# Binder Design Notes: A Minibinder for a MaoC/PaaZ C-Terminal Domain

The target is a bacterial MaoC/PaaZ C-terminal domain-containing protein.

Target sequence: MLSPSEKKPSVGEALQPLDAGRIARSTLAFFGPASGDYHPIHLDIDVARSAGCDDVFAHGMLSMAYLARVLTNWVDQRQIRTLRGRFTAVTPIFGRPICSAVVTQISESSDGEQIATLELTTQLEDGTQTIFGSATVAI

Starting binder sequence: MKRFTLTLEVEPELLNEEIAESYRRQGSRFAKMLPNGIFELVPDDPNDPIKVKYTQEGNTWTFEVQ

In silico complex, binder last:
């Protein structure tokens, strides 16, 4: 596992995974004001059910925030150059997202920066993949 | 100071009009927050000088911080 004090990763090395913990109703209630996304589909079970869901589910950007934290536990957030996420399933209320990242490439940008490219994934505790993504980080 | 690009892609079976609008709106906010402190509770300021260029191609949204 890469540590915050080491910024010279090798291809194939994994970052420390993030266990986001079980998403509680209060988690979503707090994320609303924190993000500015007050959409009731994430807060009001009656709204979620009228939209065809069994219950509320996590904001997409909450899931991206957990994924980004895998990077920011390693580097300063201002070192992140790109972040890409492909949403492949919803993250349900009470789900437990596990986020992981692996360095897939080390390169040099046109500015002379050393760049790490990472493959990112988020899976629920039950193994369902919810996000497949990638990032580039200046090291 | 450095450019940051956020790209979101959503499987078609996960999209509806509300979800698409949410990703468009919230993607821009997330892109502004990440380079400036994603974990700080700072409301979006309409007079914020940080500019985000938004583009969409099918089910993919791209937000480039200027």
């Amino acid at each position: 596992m890469l540590s915050p004090s080491e910024k010279k990763p090798s291809v194939g090395e994994a970052l420390q995974p993030l266990d986001a913990g079980r998403i509680a109703r209060s988690t979503l209630a707090f994320f609303g004001p924190a993000s500015g996304d007050y959409h009731p589909i994430h807060l009001d079970i009656d709204v979620a059910r009228s939209a065809g869901c069994d219950d509320v589910f996590a904001h997409g950007m909450l899931s991206m925030a957990y994924l980004a934290r895998v990077l920011t536990n390693w580097v300063d957030q201002r070192q992140i150059r790109t972040l890409r996420g492909r949403f492949t399933a919803v993250t349900p209320i009470f789900g437990r997202p596990i986020c992981s990242a692996v360095v897939t490439q080390i390169s040099e940008s046109s500015d002379g920066e050393q760049i790490a490219t990472l493959e990112l994934t988020t899976q629920l505790e039950d193994g369902t993949q919810t996000i497949f993504g990638s990032a580039t980080v200046a090291i | 100071m450095k450019r940051f690009t956020l790209t979101l892609e959503v499987e078609p079976e996960l999209l509806n009009e509300e979800i698409a609008e949410s990703y468009r709106r919230q993607g821009s906010r997330f892109a502004k927050m990440l380079p400036n402190g994603i974990f700080e509770l700072v409301p979006d300021d309409p007079n914020d000088p940080i500019k985000v260029k938004y583009t969409q191609e099918g089910n993919t949204w791209t937000f480039e911080v200027q």

Every structure and every effect described here is computed by a prediction model, and none has been tested in an experiment.

## Strand 1 and helix 1 of the binder

The first variant combines L6->M, E9->F, F30->L and T60->V. In the starting design, L6 on strand 1 packs against the target's L83. E9, on the same strand, forms salt bridges with the target's R84 and R86 and backbone hydrogen bonds with G85 and F87. F30 on helix 1 rests on M61, while T60 has no steady target contact. The variant scores below the starting design, which stays the best design so far. The model no longer places the binder with confidence, so there are no new contacts to read. One possible contributor is the lost negative charge at position 9, beside two arginines, but four replacements came together.

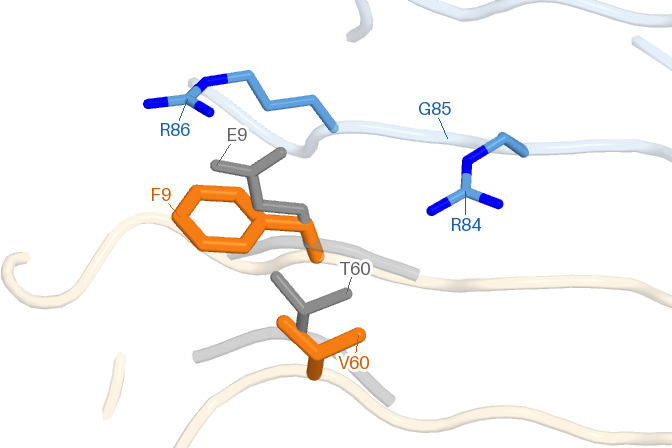
Close-up of E9->F and T60->V, with the old side chains in gray, the new ones in orange and the target's R84, G85 and R86 in blue. Each close-up shows one of several predicted models, with close polar atoms joined by dashes; some don't hold up in repeat predictions, and the text doesn't count them.

The next variant makes one replacement, S22->I. S22 sits on helix 1, where it makes only slight contact with the target's D37. The predicted effect is negative, and serine stays. Again the binder has no reliable placement. The likely reason is polarity: isoleucine is bulky and greasy, a poor neighbor for a charged aspartate.

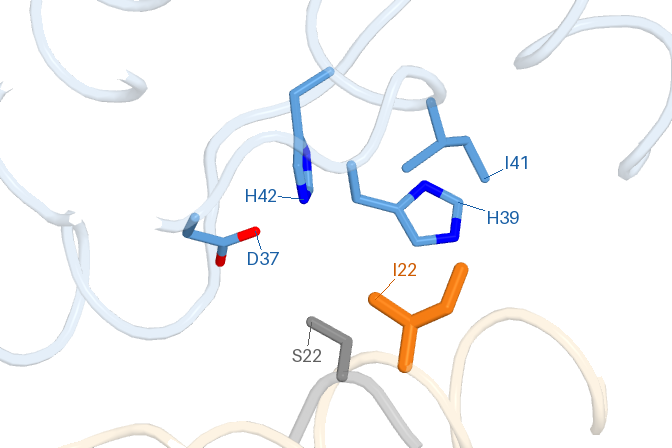
Close-up of S22->I, with the target's D37, H39, I41 and H42.

Another variant joins K2->T, T7->V and L15->Y. K2, in the loop before strand 1, has a salt bridge with the target's E113 but also lies near R81, which carries the same positive charge. T7 makes backbone hydrogen bonds with L83 and G85 and packs on R84. L15 has no steady contact. This variant scores above the starting design and becomes the best design so far, with all three replacements carried forward. V7 keeps every contact T7 had, T2 has no steady contact, and Y15 has none either. Elsewhere, V10 loses its packing on F87 and E18 its hydrogen bond to H39. Relief of the charge clash at R81 may help, though no replacement is tested alone.

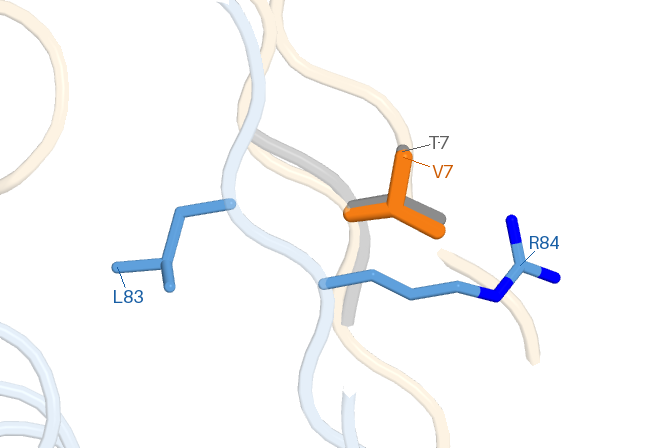
Close-up of T7->V, with the target's L83 and R84.

## The strand edge and the greasy patch beside it

Here V7->Y, L14->E and Q26->H are made together. V7 has the contacts just described, L14 packs on the target's F87, T88 and A89, and Q26 packs on D37. The predicted effect is strongly negative, so V7, L14 and Q26 remain. No confident placement survives. A charged glutamate in place of leucine beside F87 and A89 is a plausible part of the problem, but the three changes cannot be separated.

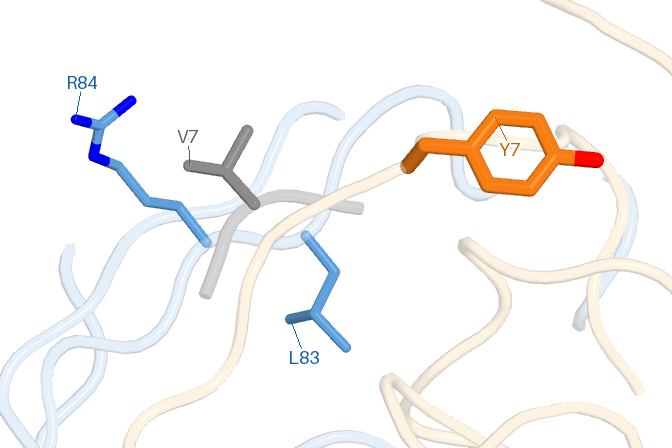
Close-up of V7->Y, with the variant laid onto the earlier design's pose and the target's L83 and R84 shown.

The following variant brings L6->G, E9->A, R29->F and L34->F. L6 packs on L83, and E9 holds R84 and R86 through its charge. R29 makes light contact with S35 and G36. L34, further along helix 1, packs on I80, and its backbone hydrogen-bonds to Q77. The variant scores far below the best design so far, which is unchanged. The binder now sits differently on the target: G6 and F34 have no steady contact, A9 lies loosely near S35, and F29 near Q77. Glycine and alanine offer neither leucine's greasy surface nor glutamate's charge, which may be why the original placement is lost.

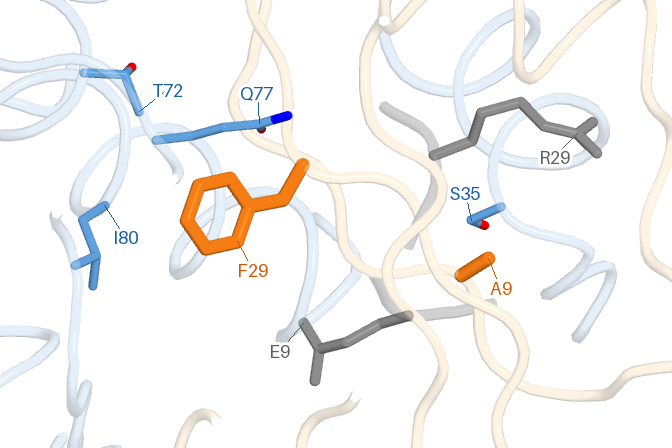
Close-up of E9->A and R29->F, with the old binder laid onto the new pose and the target's S35, T72, Q77 and I80 shown.

F30->M is then made alone. In the best design so far, F30 packs on the target's M61, M64 and A65. The predicted effect is negative, and phenylalanine is retained. M30 touches the same three residues, and Q26 even gains contact with M61, while L34 loses its packing on I80. The contacts at position 30 therefore do not explain the drop. The loss of the aromatic ring is one possible cause.

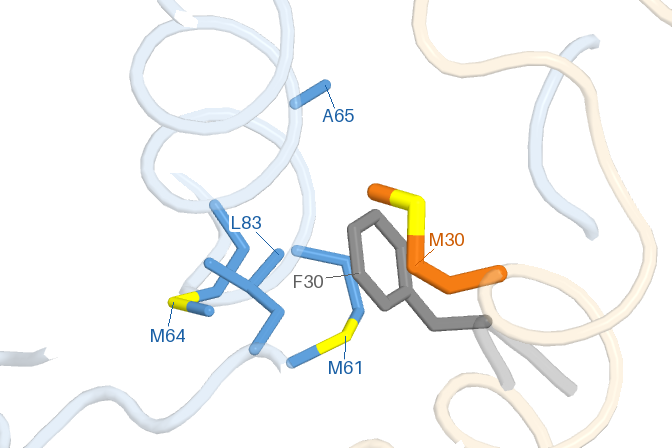
Close-up of F30->M, with the target's M61, M64, A65 and L83.

## The loops on either side of helix 1

This variant contains E11->D, N36->L and I38->V. E11, just after strand 1, forms a salt bridge with R86, a backbone hydrogen bond with F87 and packing on T88. N36, beyond helix 1, only grazes Q77, and I38 has no steady contact. The variant scores below the best design so far and is set aside. D11 keeps all of E11's contacts, while L36 and V38 have no steady ones. E18 gains packing on H39, but E9 loses its salt bridge with R86 and L34 its packing on I80. Those two losses fit the lower score, without showing which replacement causes them.

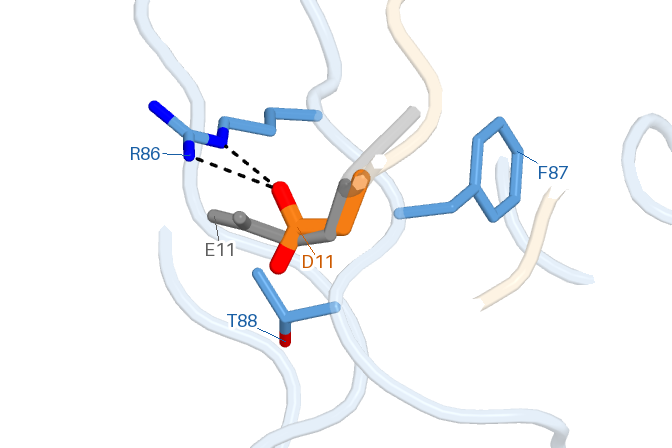
Close-up of E11->D, with the target's R86, F87 and T88.

Four replacements come next: V10->L, Y23->F, R29->K and F39->P. V10 lies lightly against F87, and Y23 on helix 1 packs on F87. R29 makes slight contact with S35 and G36, and F39 with A34 and R69. The predicted effect is positive, and all four are carried into the new best design so far. L10 still touches F87 only lightly, F23 packs on both M61 and F87, and K29's side chain hydrogen-bonds to the backbone of S35. P39 has no steady contact. E9 also packs on R84, and E18 on H39. Phenylalanine lacks tyrosine's polar hydroxyl, which may suit the greasy M61 and F87, but the credit remains shared.

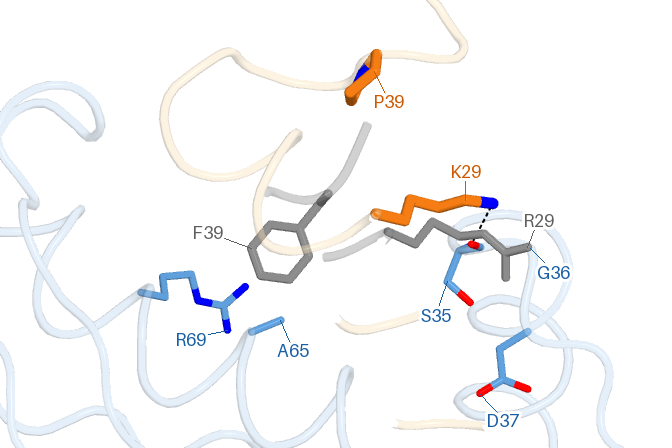
Close-up of R29->K and F39->P, with the target's S35, G36, D37, A65 and R69.

N36->L now appears by itself, at the loop position that grazes Q77. It scores below the best design so far, and asparagine stays. L36 makes only light contact with R78. Elsewhere, K29 loses its hydrogen bond to S35 and F30 its packing on L83. A greasy side chain near polar Q77 and charged R78 probably gains little.

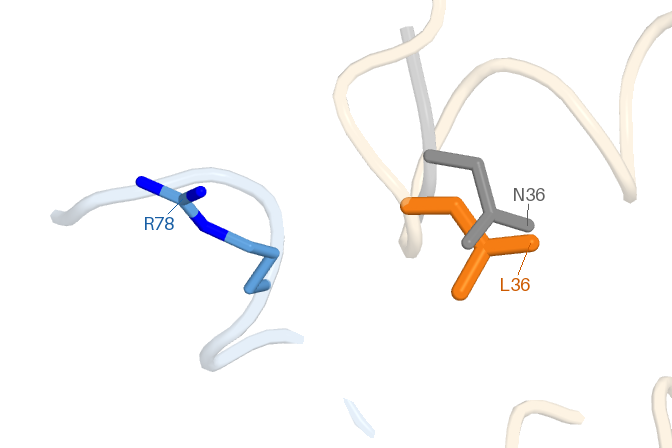
Close-up of N36->L, with the target's R78.

## The target's arginine-rich strand

The next variant has R3->K, V7->T, Q26->L and S28->E. R3 lightly touches I80 and R81, V7 has its backbone hydrogen bonds and its packing on R84, Q26 packs on D37, and S28 has no steady contact. The predicted effect is strongly negative, and none of the four is kept. K3 and T7 reproduce the old contacts, and E28 adds none. L26 touches S35, D37 and M61, while F23 loses M61. The contacts do not account for so large a drop. Greasy leucine beside charged D37 may contribute.

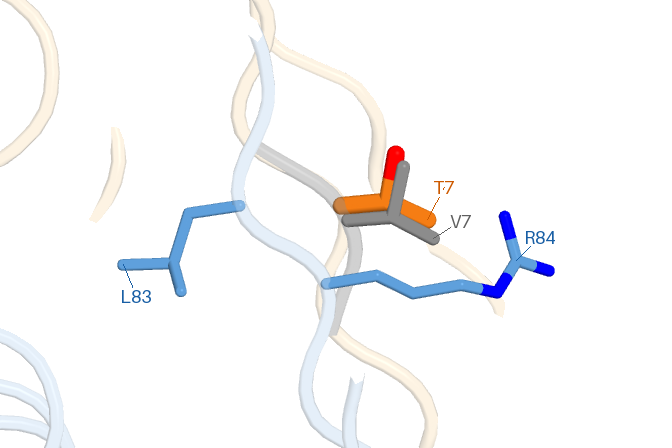
Close-up of V7->T, with the target's L83 and R84.

E9->Q, E18->R and F30->L are tried together. E9 now both packs on R84 and R86 and forms salt bridges with them. E18 packs on H39, and F30 on M61, M64, A65 and L83. This variant scores far below the best design so far, which stands. Q9 keeps the backbone hydrogen bonds and the packing on R86, but both salt bridges vanish. R18 still packs on H39, L30 keeps only M61 and M64, and L34 loses its contacts with Q77 and I80. Glutamine is neutral, so a missing charge opposite two arginines is a likely factor.

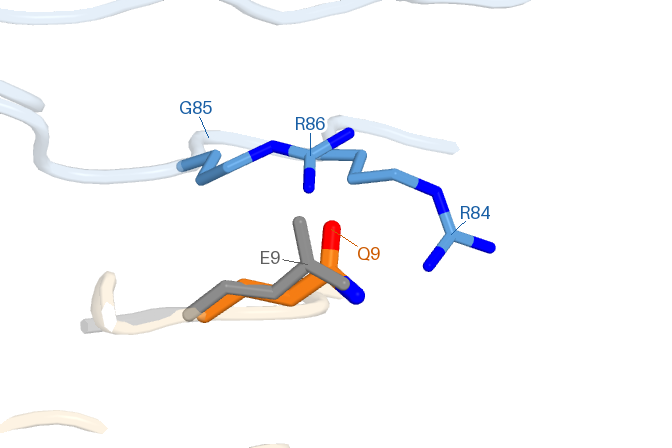
Close-up of E9->Q, with the target's R84, G85 and R86.

In another variant, F4->P, E9->D and E18->Q change together. F4 packs on I80, R81, T82 and L83, while E9 and E18 have the contacts above. The predicted effect is again strongly negative, and the replacements are dropped. P4 only grazes I80 and R81. D9 keeps its salt bridge with R84 but loses the one with R86, and Q18 still packs on H39. T2 gains R81, but L34 loses A68, Q77 and I80. The smaller proline covers much less of the target than phenylalanine does, which probably matters here.

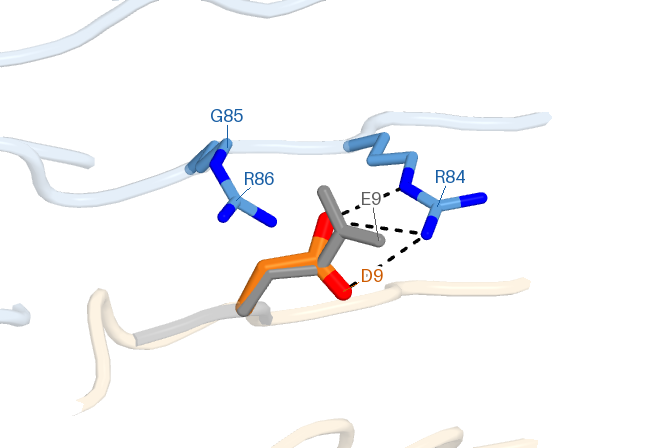
Close-up of E9->D, with the target's R84, G85 and R86.

## Helix 1 and its flanking loops

The replacements here are M1->Q, E18->Q, F30->Y and G37->D. M1 lightly touches D111, E18 packs on H39, F30 fills the space near M61, M64, A65 and L83, and G37 grazes Q77. The variant scores below the best design so far, so all four original residues stay. Q1 has no steady contact, Q18 packs on H39 and I41, and D37 of the binder still grazes Q77. Y30's side chain hydrogen-bonds to the backbone of M64 and A65, but its packing on L83 is gone, as is L34's on I80. The added polar group may not repay that lost greasy contact.

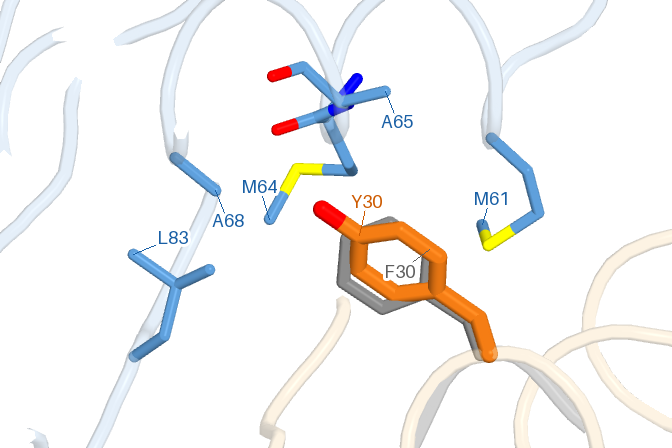
Close-up of F30->Y, with the target's M61, M64, A65, A68 and L83.

V42->F is a single replacement in a loop, at a position with no steady target contact. It scores about level with the best design so far, and valine is kept. F42 has no steady contact either, which fits the absence of a clear effect.

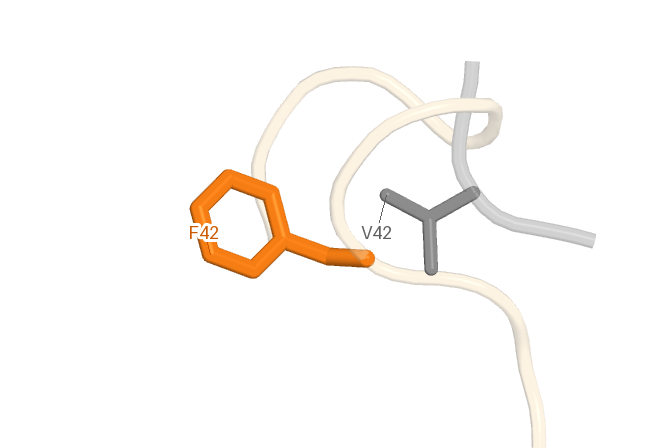
Close-up of V42->F, with the old binder laid onto the new pose and no target residue close enough to be drawn.

E11->D returns, this time with K29->E, F30->M and L34->A. E11 holds R86, F87 and T88, K29 hydrogen-bonds to the backbone of S35, F30 packs on its four residues, and L34 packs on A68 and I80 while its backbone bonds to Q77. The predicted effect is strongly negative, and nothing is carried forward. The binder shifts on the target. D11 keeps its salt bridge and backbone hydrogen bond but not T88, M30 retains only M61, and E29 and A34 have no steady contact. Alanine is much smaller than leucine, which could explain the loss at position 34.

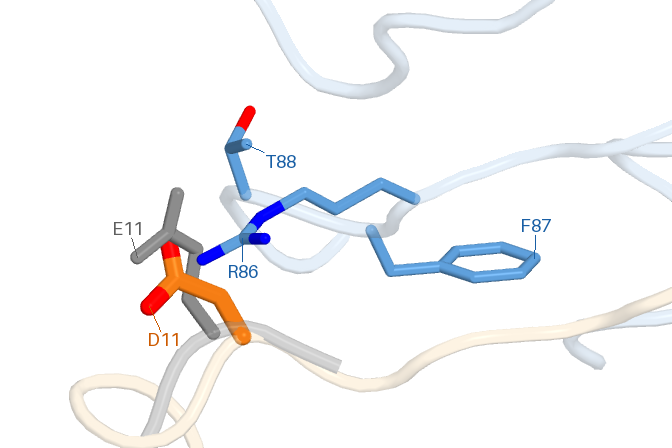
Close-up of E11->D, with the target's R86, F87 and T88.

## Strand 1, its neighbors and strand 3

This variant combines R3->W, E9->D, I19->M and G27->K. R3 grazes I80 and R81, E9 pairs with both arginines, I19 on helix 1 packs on F57, and G27 lightly touches M61. It scores far below the best design so far, which is unchanged. The pose shifts. W3 and M19 keep the old contacts, K27 has none, and D9 again pairs with R84 but not R86. L8 gains F87, while F23, F30 and L34 lose M61, A65 and A68 respectively. Aspartate's shorter side chain may be unable to serve both arginines.

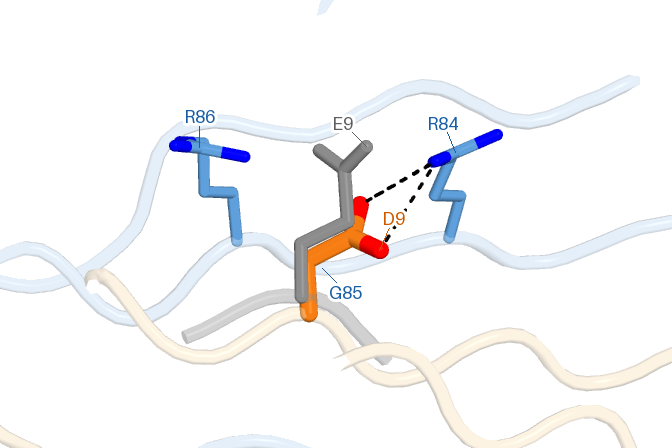
Close-up of E9->D, with the target's R84, G85 and R86.

L6->V, L8->V, F23->A and E40->K form the next set. L6 packs on L83, L8 on M61 and M64, and F23 on M61 and F87, while E40 has no steady contact. The predicted effect is strongly negative, and the set is rejected. V6 only skims M64 and L83, V8 packs on M61 and F87, A23 touches nothing steadily, and K40 grazes A34. L10 gains F87 and L41 gains A34, but F4 loses I80, T82 and L83. Three greasy side chains shrink at once, so reduced hydrophobic contact is the likely reason.

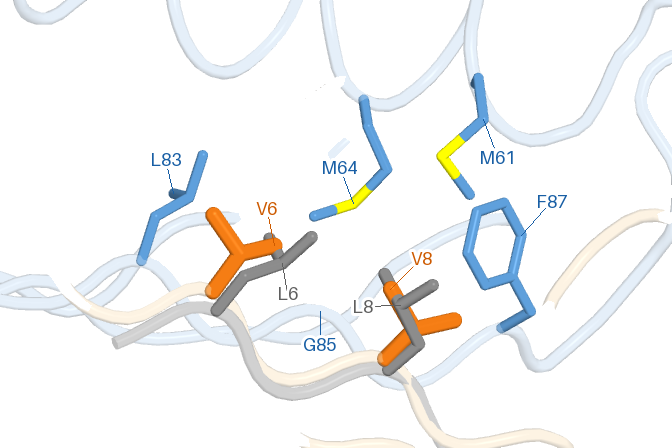
Close-up of L8->V and L6->V, with the target's M61, M64, L83, G85 and F87.

W61->I is made alone on strand 3, where W61 has no steady target contact. The variant scores above the best design so far and replaces it. I61 does not touch the target either. L10 now packs on F87 and F23 adds G60, but E9 loses its packing on R84, and S22 and K29 lose hydrogen bonds to D37 and S35. With gains and losses mixed, the contacts do not clearly explain the improvement.

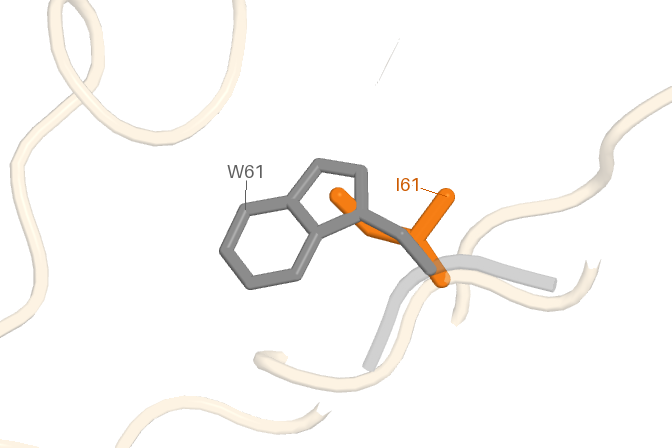
Close-up of W61->I, with no target residue close enough to be drawn.

That variant is the best design overall, and it scores far above the starting design. It carries K2->T, T7->V, V10->L, L15->Y, Y23->F, R29->K, F39->P and W61->I.

Final binder sequence: MTRFTLVLELEPELYNEEIAESFRRQGSKFAKMLPNGIPELVPDDPNDPIKVKYTQEGNTITFEVQ

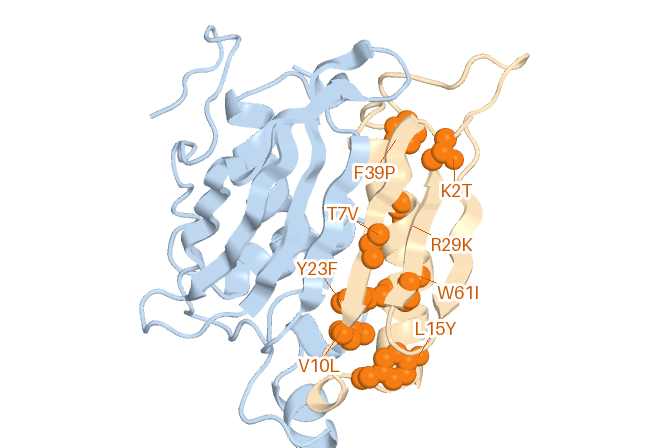
The whole final complex, with the target in pale blue, the binder in pale orange and the side chains that differ from the start as orange spheres.

## What this target wants from a binder

The predictions favor a binder strand laid along the target's 81–87 strand, with a helix covering the greasy patch around M61, M64, A65 and F87.

On the strand, positions 4, 6, 8 and 10 favor large hydrophobic side chains: F4, L6, L8 and L10. Position 9 favors glutamate, facing R84 and R86. Phenylalanine, alanine, glutamine and aspartate there all appear in lower-scoring variants, though always with other changes. Glutamate also looks preferable at position 11, near R86, although aspartate keeps the salt bridge and was never tried alone. L14 suits the greasy surface at F87 and A89.

On the helix, F30 has the clearest support: methionine alone scores lower, and leucine and tyrosine appear only in lower-scoring sets. F23 and L34 seem to need their greasy bulk. Small or polar residues fit better toward D37 and Q77, where S22->I and N36->L each score lower alone.

The predictions advise against removing negative charge opposite the arginines, shrinking or charging the hydrophobic contacts, and placing greasy side chains beside D37 or Q77. They also show that contacts are an incomplete guide: W61->I helps without touching the target, and F30->M hurts while keeping its own contacts.